# Designing a minibinder for a DUF960 family protein

How does a small protein grip a surface where greasy side chains lie among charged ones and exposed backbone? Covering hydrocarbon releases water favorably, but a buried polar group needs a new partner. The DUF960 family protein from Brochothrix thermosphacta poses this problem for an 89-residue minibinder. All structures and binding effects here are computed, not measured in a laboratory.

Target sequence: MIDKYVTRVAHTEIPFVLQQLIWRLYERGYPETKKQDYLQVFIINREEGYTKITMKQERPMEKQVIPINQLFDFNGSVWLIKENEYIVMMLPSDY

Starting binder: RYEIFKAPDLSDDQFAALLLASNPKDVEFIASLLKKGEISEEALEKAAEMFEKNGKVTFNEPDGKTYTVEIDPEEVKKILKEVIKKAKQ

The predicted pose of the binder on its target:
Amino acid sequence: MIDKYVTRVAHTEIPFVLQQLIWRLYERGYPETKKQDYLQVFIINREEGYTKITMKQERPMEKQVIPINQLFDFNGSVWLIKENEYIVMMLPSDY
Amino acid sequence: RYEIFKAPDLSDDQFAALLLASNPKDVEFIASLLKKGEISEEALEKAAEMFEKNGKVTFNEPDGKTYTVEIDPEEVKKILKEVIKKAKQ
């Protein structure tokens, strides 16, 4: 079990349901591989009538798109950064 | 530089409760999670039971605050039945 943290700004700006969904998507990983890079990027875009979540990493290069039939009050990027024995959810502005 | 807090680690039952009480409810999304095995029928049933007493479930948030979801217990039972039916199609 890895300890999970969130920055004050990320917790304040990201709806709680979306935070939990992002953690679940992270734990599920990518269809092609279980190898995960230290940086996971989640891009949240509001579309017409739904939310598109793009989950991606650089090494190995992986990307998956998850359409959600729900609109969240959030639009932007969320980063999960793994440090040794813990992982932090943050906004790019936290970095 | 940033301040960090330990993120809440929701059980499958707690996550299911959050999904069932979300507004708007996305029966197709929840059913897709059930069909893929990302959440169990047992977790959804236990989550529906969490609302029976007063229609509310409370989660602890970082920094000591709480987050409460509320739904009519009869409505959550209807949503649960719809989710299970959709997942078996």

Each step edits the best design so far and is compared with it. Edits always refer to the binder.

## Step 1: E3W/P24Q

Binder Glu3 forms a salt bridge and a backbone hydrogen bond with target Arg8, while binder Pro24 has no steady partner. What do tryptophan and glutamine bring?

Prediction: Computed binding goes down. Trp3 keeps only the backbone bond, and Gln24 finds no partner. The lost charge pair may contribute, but either edit could be responsible.

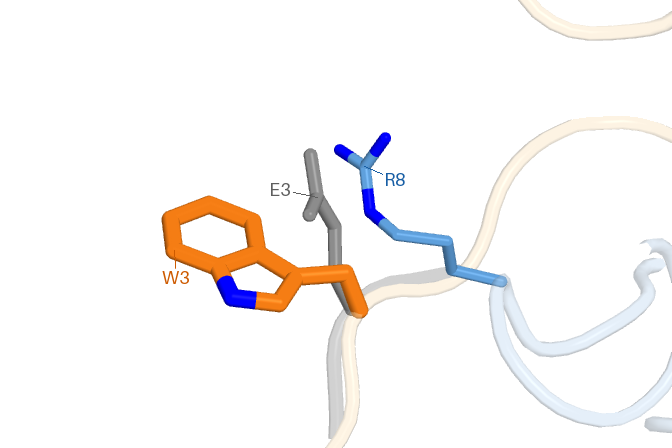
E3W beside target Arg8, with the old side chain gray, the new one orange and target residues blue. Each close-up shows one of several predicted models, with close polar atoms joined by dashes; the discussion ignores those that don't recur across predictions.

## Step 2: P8K/Y67H

Binder Pro8 and Tyr67 both rest against target Phe16. Can more polar residues stand in?

Prediction: Computed binding holds about level, and the edits are set aside. Both replacements still touch Phe16, and the Lys8 backbone bonds to target Gln20. These positions seem tolerant.

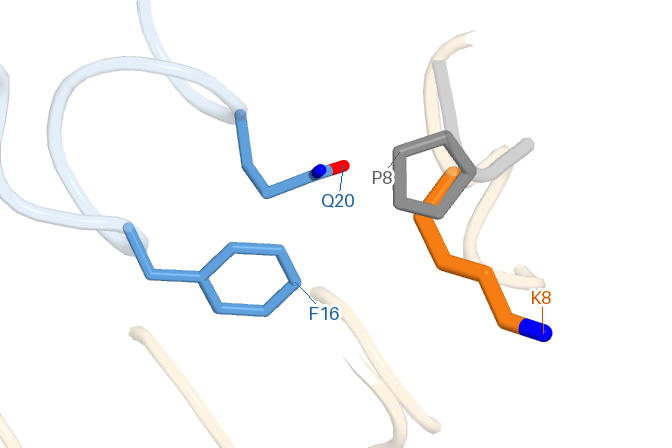
P8K with target Phe16 and Gln20.

## Step 3: Y2V/F15Y

Binder Tyr2 lies against target Thr7, Met90 and Asp94, and binder Phe15 against target Gln20 and Arg24. What if one shrinks and the other gains a hydroxyl?

Prediction: The pair comes out behind in the prediction. The binder shifts, Val2 misses Met90, and Tyr15 only grazes Arg24. The hydroxyl may fit poorly, though its effect is not isolated.

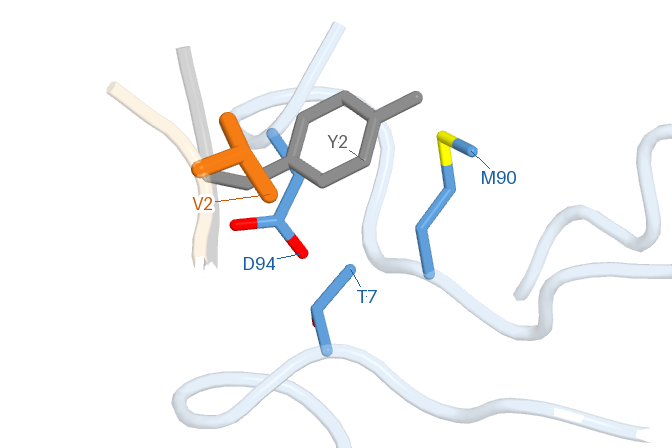
Y2V with target Thr7, Met90 and Asp94.

## Step 4: S22H/D63S

Binder Ser22 brushes target Val17 and Gln70, and binder Asp63 grazes target Arg8. Does reshaping these light contacts matter?

Prediction: There is little predicted change, so neither edit is kept. His22 settles against Val17 and Gln70, while Ser63 has no steady contact. Extra contact need not mean better modelled binding.

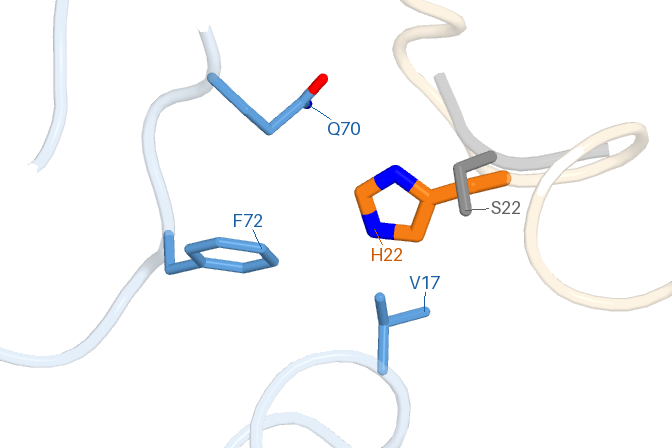
S22H with target Val17, Gln70 and Phe72.

## Step 5: D12E/S22A

Binder Asp12 forms a salt bridge with target Arg24, and binder Ser22 sits lightly by target Val17 and Gln70. What follows from lengthening the acid and removing the hydroxyl?

Prediction: The result is a predicted loss. Glu12 has no steady partner, and Ala22 just skims target Ile68 and Asn69. The same charge evidently does not guarantee the same contact.

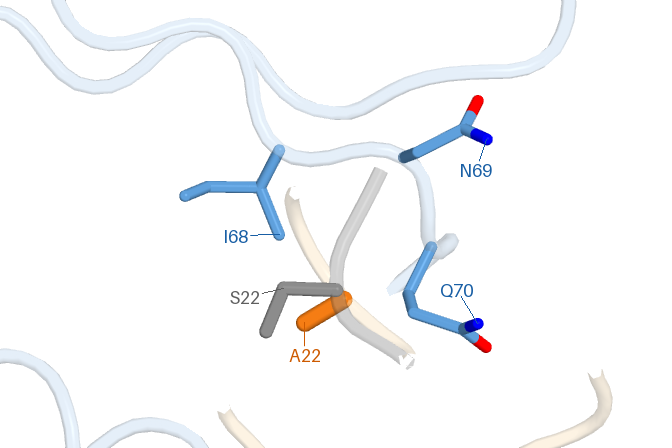
S22A with target Ile68, Asn69 and Gln70, the old binder overlaid on the new pose.

## Step 6: F29H/D63Q

Binder Phe29 nestles against target Leu21 and Ile68, while binder Asp63 hardly reaches target Arg8. Will a polar ring and a neutral amide serve?

Prediction: Computed binding goes down sharply. The binder moves, bringing His29 to target Arg28 and Gln63 to target Thr12. Since position 63 tolerated serine, the likelier cause is removing a hydrophobic ring from a greasy patch.

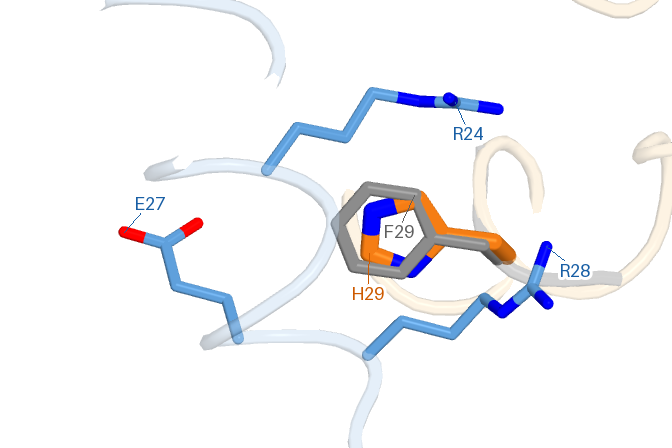
F29H with target Arg24, Glu27 and Arg28, the old binder overlaid on the new pose.

## Step 7: E28A/Y67K

Binder Glu28 grazes target Asn69, and binder Tyr67 leans on target Phe16. How do alanine and lysine compare?

Prediction: The designs come out about even, and the edits are dropped. Ala28 still grazes Asn69, and Lys67 meets Phe16, perhaps using its hydrocarbon stem in place of a ring.

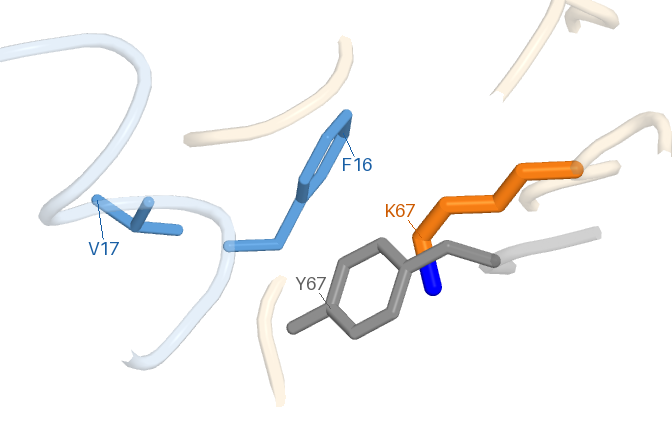
Y67K with target Phe16 and Val17.

## Step 8: Y2F/D12T

Binder Tyr2 touches target Thr7, Met90 and Asp94, while binder Asp12 pairs with target Arg24. What happens without the tyrosine's hydroxyl and the aspartate's charge?

Prediction: A large predicted loss follows. The binder cannot be placed with confidence, so no contacts are available to explain it or apportion blame.

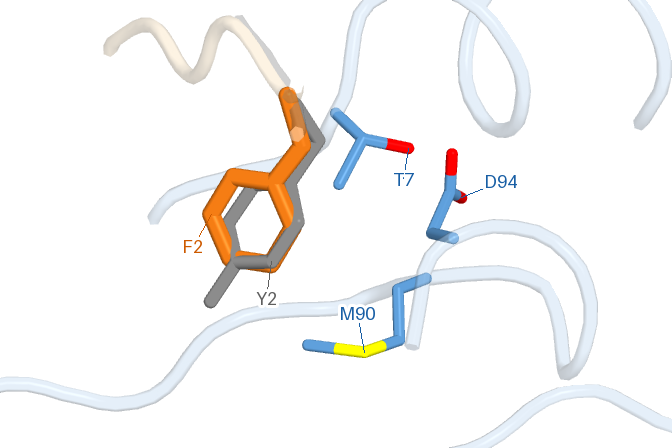
Y2F with target Thr7, Met90 and Asp94.

## Step 9: L10F/E38K

Binder Leu10 contacts target Phe16 and Gln20, and binder Glu38 lies along target Arg28. What do a larger hydrophobe and a reversed charge do?

Prediction: Computed binding goes down. Phe10 keeps both partners, but Lys38 leaves Arg28 and only brushes target Arg24. Repulsion from these arginines is a plausible cause.

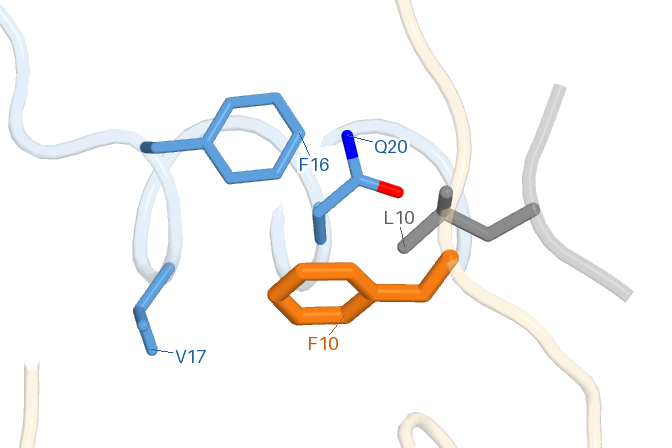
L10F with target Phe16, Val17 and Gln20.

## Step 10: D12E/S22E

Binder Asp12 bridges to target Arg24, and binder Ser22 skims target Val17 and Gln70. How does glutamate fare at both positions?

Prediction: Computed binding is roughly unchanged, and the edits are not retained. Glu12 touches Arg24 without a salt bridge, and Glu22 rests on Val17. That bridge therefore seems dispensable here, and its loss alone cannot explain step 5.

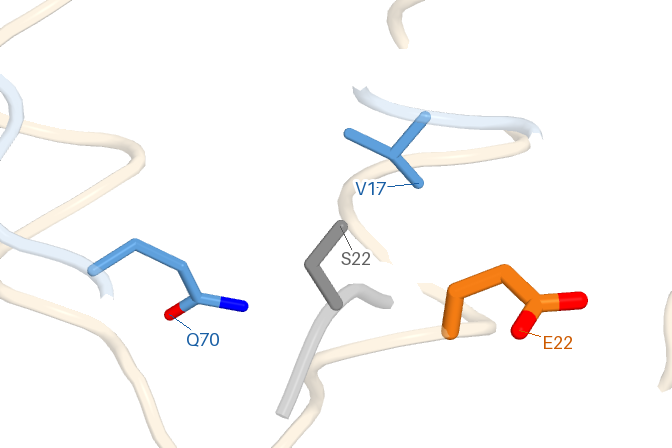
S22E with target Val17 and Gln70.

## Step 11: K36M/E38L

Binder Lys36 hardly touches target Arg28, while binder Glu38 lies against it. What if both charges give way to hydrophobic side chains?

Prediction: The pair comes out far ahead in the prediction and is carried forward. Met36 reaches target Ile66, and its backbone bonds to Arg28. Leu38 covers target Leu25 as well as Arg28. Together they probably bury more greasy surface while removing a positive charge near the arginine.

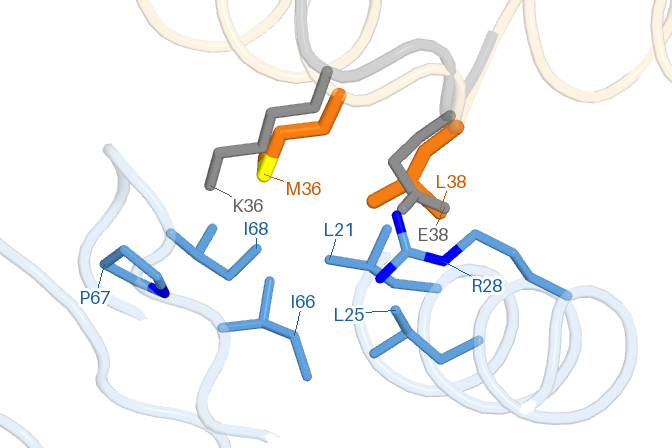
K36M/E38L with target Leu21, Leu25, Arg28, Ile66, Pro67 and Ile68, the old binder overlaid on the new pose.

## Step 12: F15Q/Y67E

Binder Phe15 now lies across target Gln20, Leu21 and Arg24, while binder Tyr67 only brushes target Phe16. Can polar side chains replace these rings?

Prediction: The predicted loss is large. Gln15 hydrogen-bonds to Gln20 and Arg24 but loses Leu21, and Glu67 has no steady contact. The new bonds probably cannot repay the lost hydrophobic cover, although the acid at 67 may also cost something.

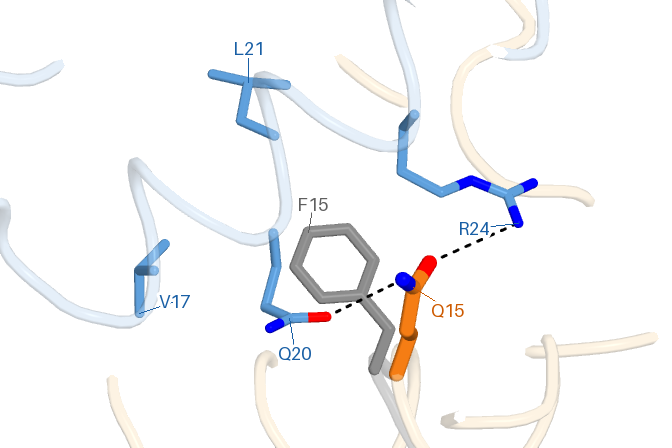
F15Q with target Val17, Gln20, Leu21 and Arg24.

## Step 13: Y2H/P62R

Binder Tyr2 meets target Thr7, Met90 and Asp94, and binder Pro62 touches target His11. How do histidine and arginine perform?

Prediction: Computed binding stays about the same, so the edits are left behind. His2 retains only Asp94, and Arg62 has no steady partner. The lost contacts appear to carry little weight.

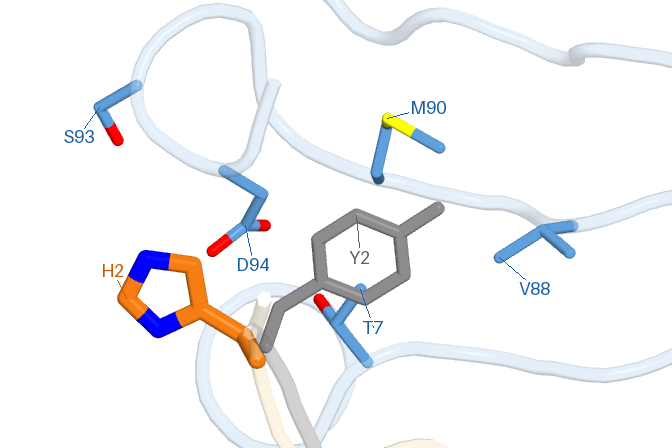
Y2H with target Thr7, Val88, Met90, Ser93 and Asp94.

## Step 14: E3R/L18F

Binder Glu3 holds target Arg8 by salt bridge and backbone bond, while binder Leu18 touches target Phe16 and Val17. What comes of reversing the charge and adding a ring?

Prediction: Neither gain nor loss is evident in the prediction, and the pair is not kept. Arg3 gives up both bonds, while Phe18 keeps the leucine's partners. Unless the edits offset each other, the Arg8 salt bridge matters less than step 1 suggests.

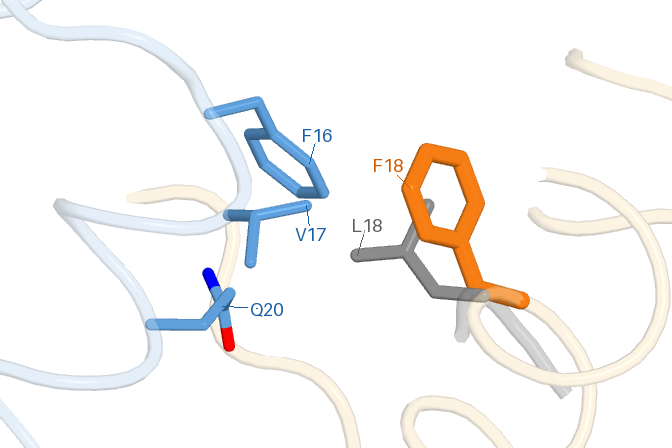
L18F with target Phe16, Val17 and Gln20.

## Step 15: F5L/Y67F

Binder Phe5 bonds backbone to backbone with target Val6 and contacts Val6, Arg8 and His11. Binder Tyr67 grazes target Phe16. Do other hydrophobes make a difference?

Prediction: Computed binding hardly moves, and the edits are set aside. Leu5 keeps the backbone bond and touches Arg8 and His11, while Phe67 rests on Phe16. Strand pairing apparently needs no ring at position 5.

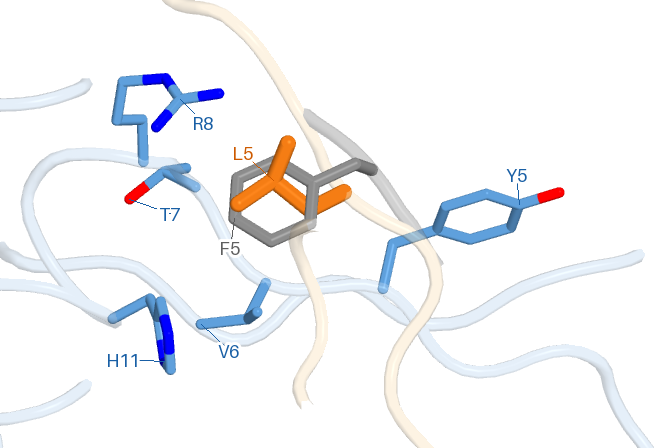
F5L with target Tyr5, Val6, Thr7, Arg8 and His11.

## Step 16: A7D/S32Q

Binder Ala7 shares a backbone bond with target Lys4 and touches Lys4, Tyr5, Val6 and Trp23. Binder Ser32 scarcely reaches target Asn69. Is there room for larger polar residues?

Prediction: Computed binding goes up, and both edits are carried forward. Asp7 keeps the backbone bond and adds hydrogen bonds to target Gln20 and Trp23. Gln32 bonds to the backbone of target Pro67 and Asn69 and leans on Ile68. Both seem to reach polar partners that the shorter residues could not.

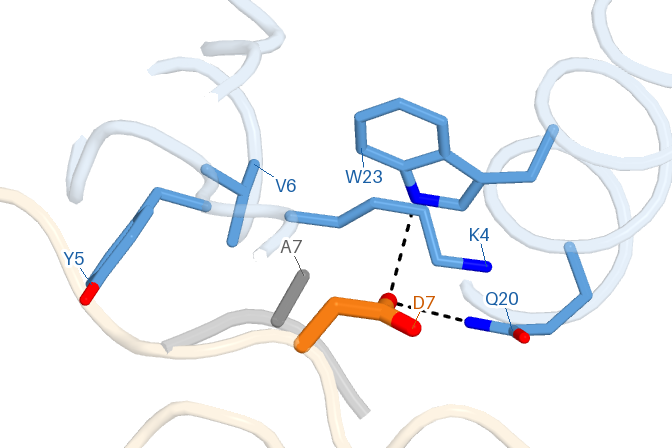
A7D with target Lys4, Tyr5, Val6, Gln20 and Trp23.

## Step 17: L33D/L38R

Binder Leu33 grazes target Leu21, while binder Leu38 covers target Arg24, Leu25 and Arg28. How does this region respond to charges?

Prediction: The pair falls far behind in the prediction. The binder shifts, and although Asp33 forms a salt bridge with Arg28, Arg38 only skims that residue. As in step 9, a positive charge at 38 probably suits the arginines poorly, and here Leu25 also loses its leucine partner.

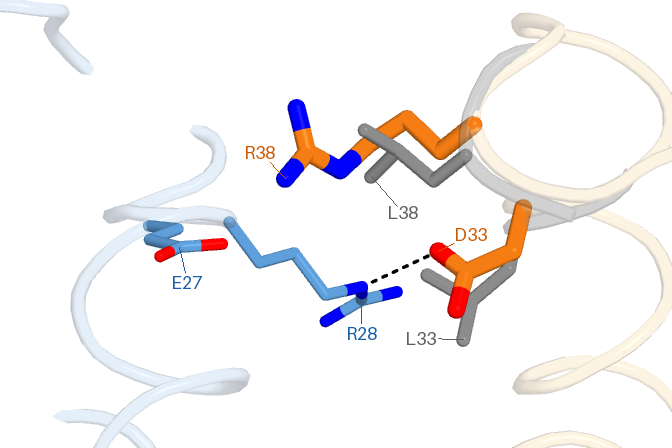
L33D/L38R with target Glu27 and Arg28, the old binder overlaid on the new pose.

## Step 18: N23Y/D26N

Binder Asn23 has no steady partner, and binder Asp26 lightly touches target Asn69 and Gln70. What do a ring and an amide offer?

Prediction: There is a predicted gain, and both edits are kept. Tyr23 lies against target Val17, Gln70 and Phe72, while Asn26 hydrogen-bonds to Gln70 and the Asn69 backbone. Added hydrophobic cover and the amide's ability to donate hydrogen bonds may both contribute.

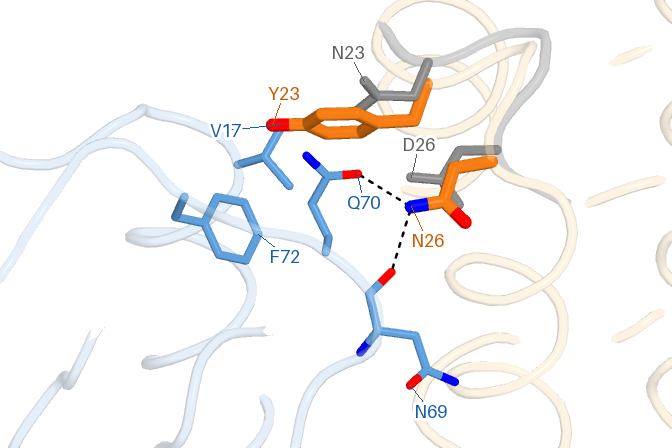
N23Y/D26N with target Val17, Asn69, Gln70 and Phe72.

## What this target wants

The best design overall carries A7D/N23Y/D26N/S32Q/K36M/E38L. Its computed binding is far better than the start's, with a confidently modelled interface.

Final binder: RYEIFKDPDLSDDQFAALLLASYPKNVEFIAQLLKMGLISEEALEKAAEMFEKNGKVTFNEPDGKTYTVEIDPEEVKKILKEVIKKAKQ

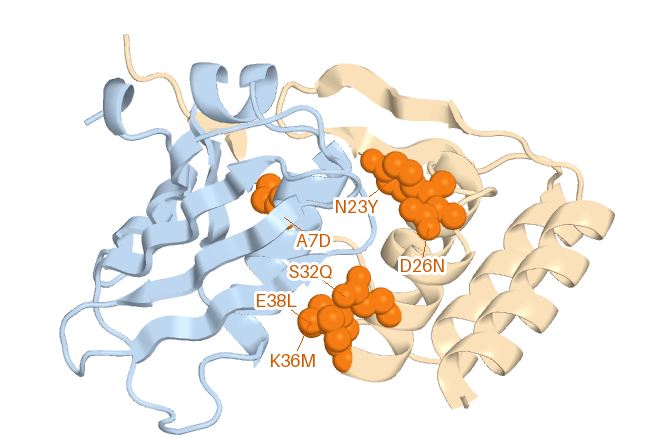
The final complex, with the target pale blue, the binder pale orange and side chains that differ from the start as orange spheres.

The favored designs pair the backbone of binder residues 3, 5 and 7 with target Arg8, Val6 and Lys4. Around this, the predictions favor hydrophobic cover: binder Phe15 by target Gln20 and Arg24, binder Phe29 by target Ile68, binder Tyr23 by target Val17 and Phe72, and binder Leu38 by target Leu25. Binder Met36 accompanies the largest predicted gain but has no steady contact in the final model.

The predictions favor polar side chains where partners are within reach: binder Asp7 at target Gln20 and Trp23, and binder Asn26 and Gln32 along target residues 67 to 70. Binder positions 8, 22 and 67 accept varied chemistry.

They disfavor more polar replacements for binder Phe15 and Phe29, and positive charge at binder position 38. Because every edit comes with a partner, these preferences remain inferences from pairs.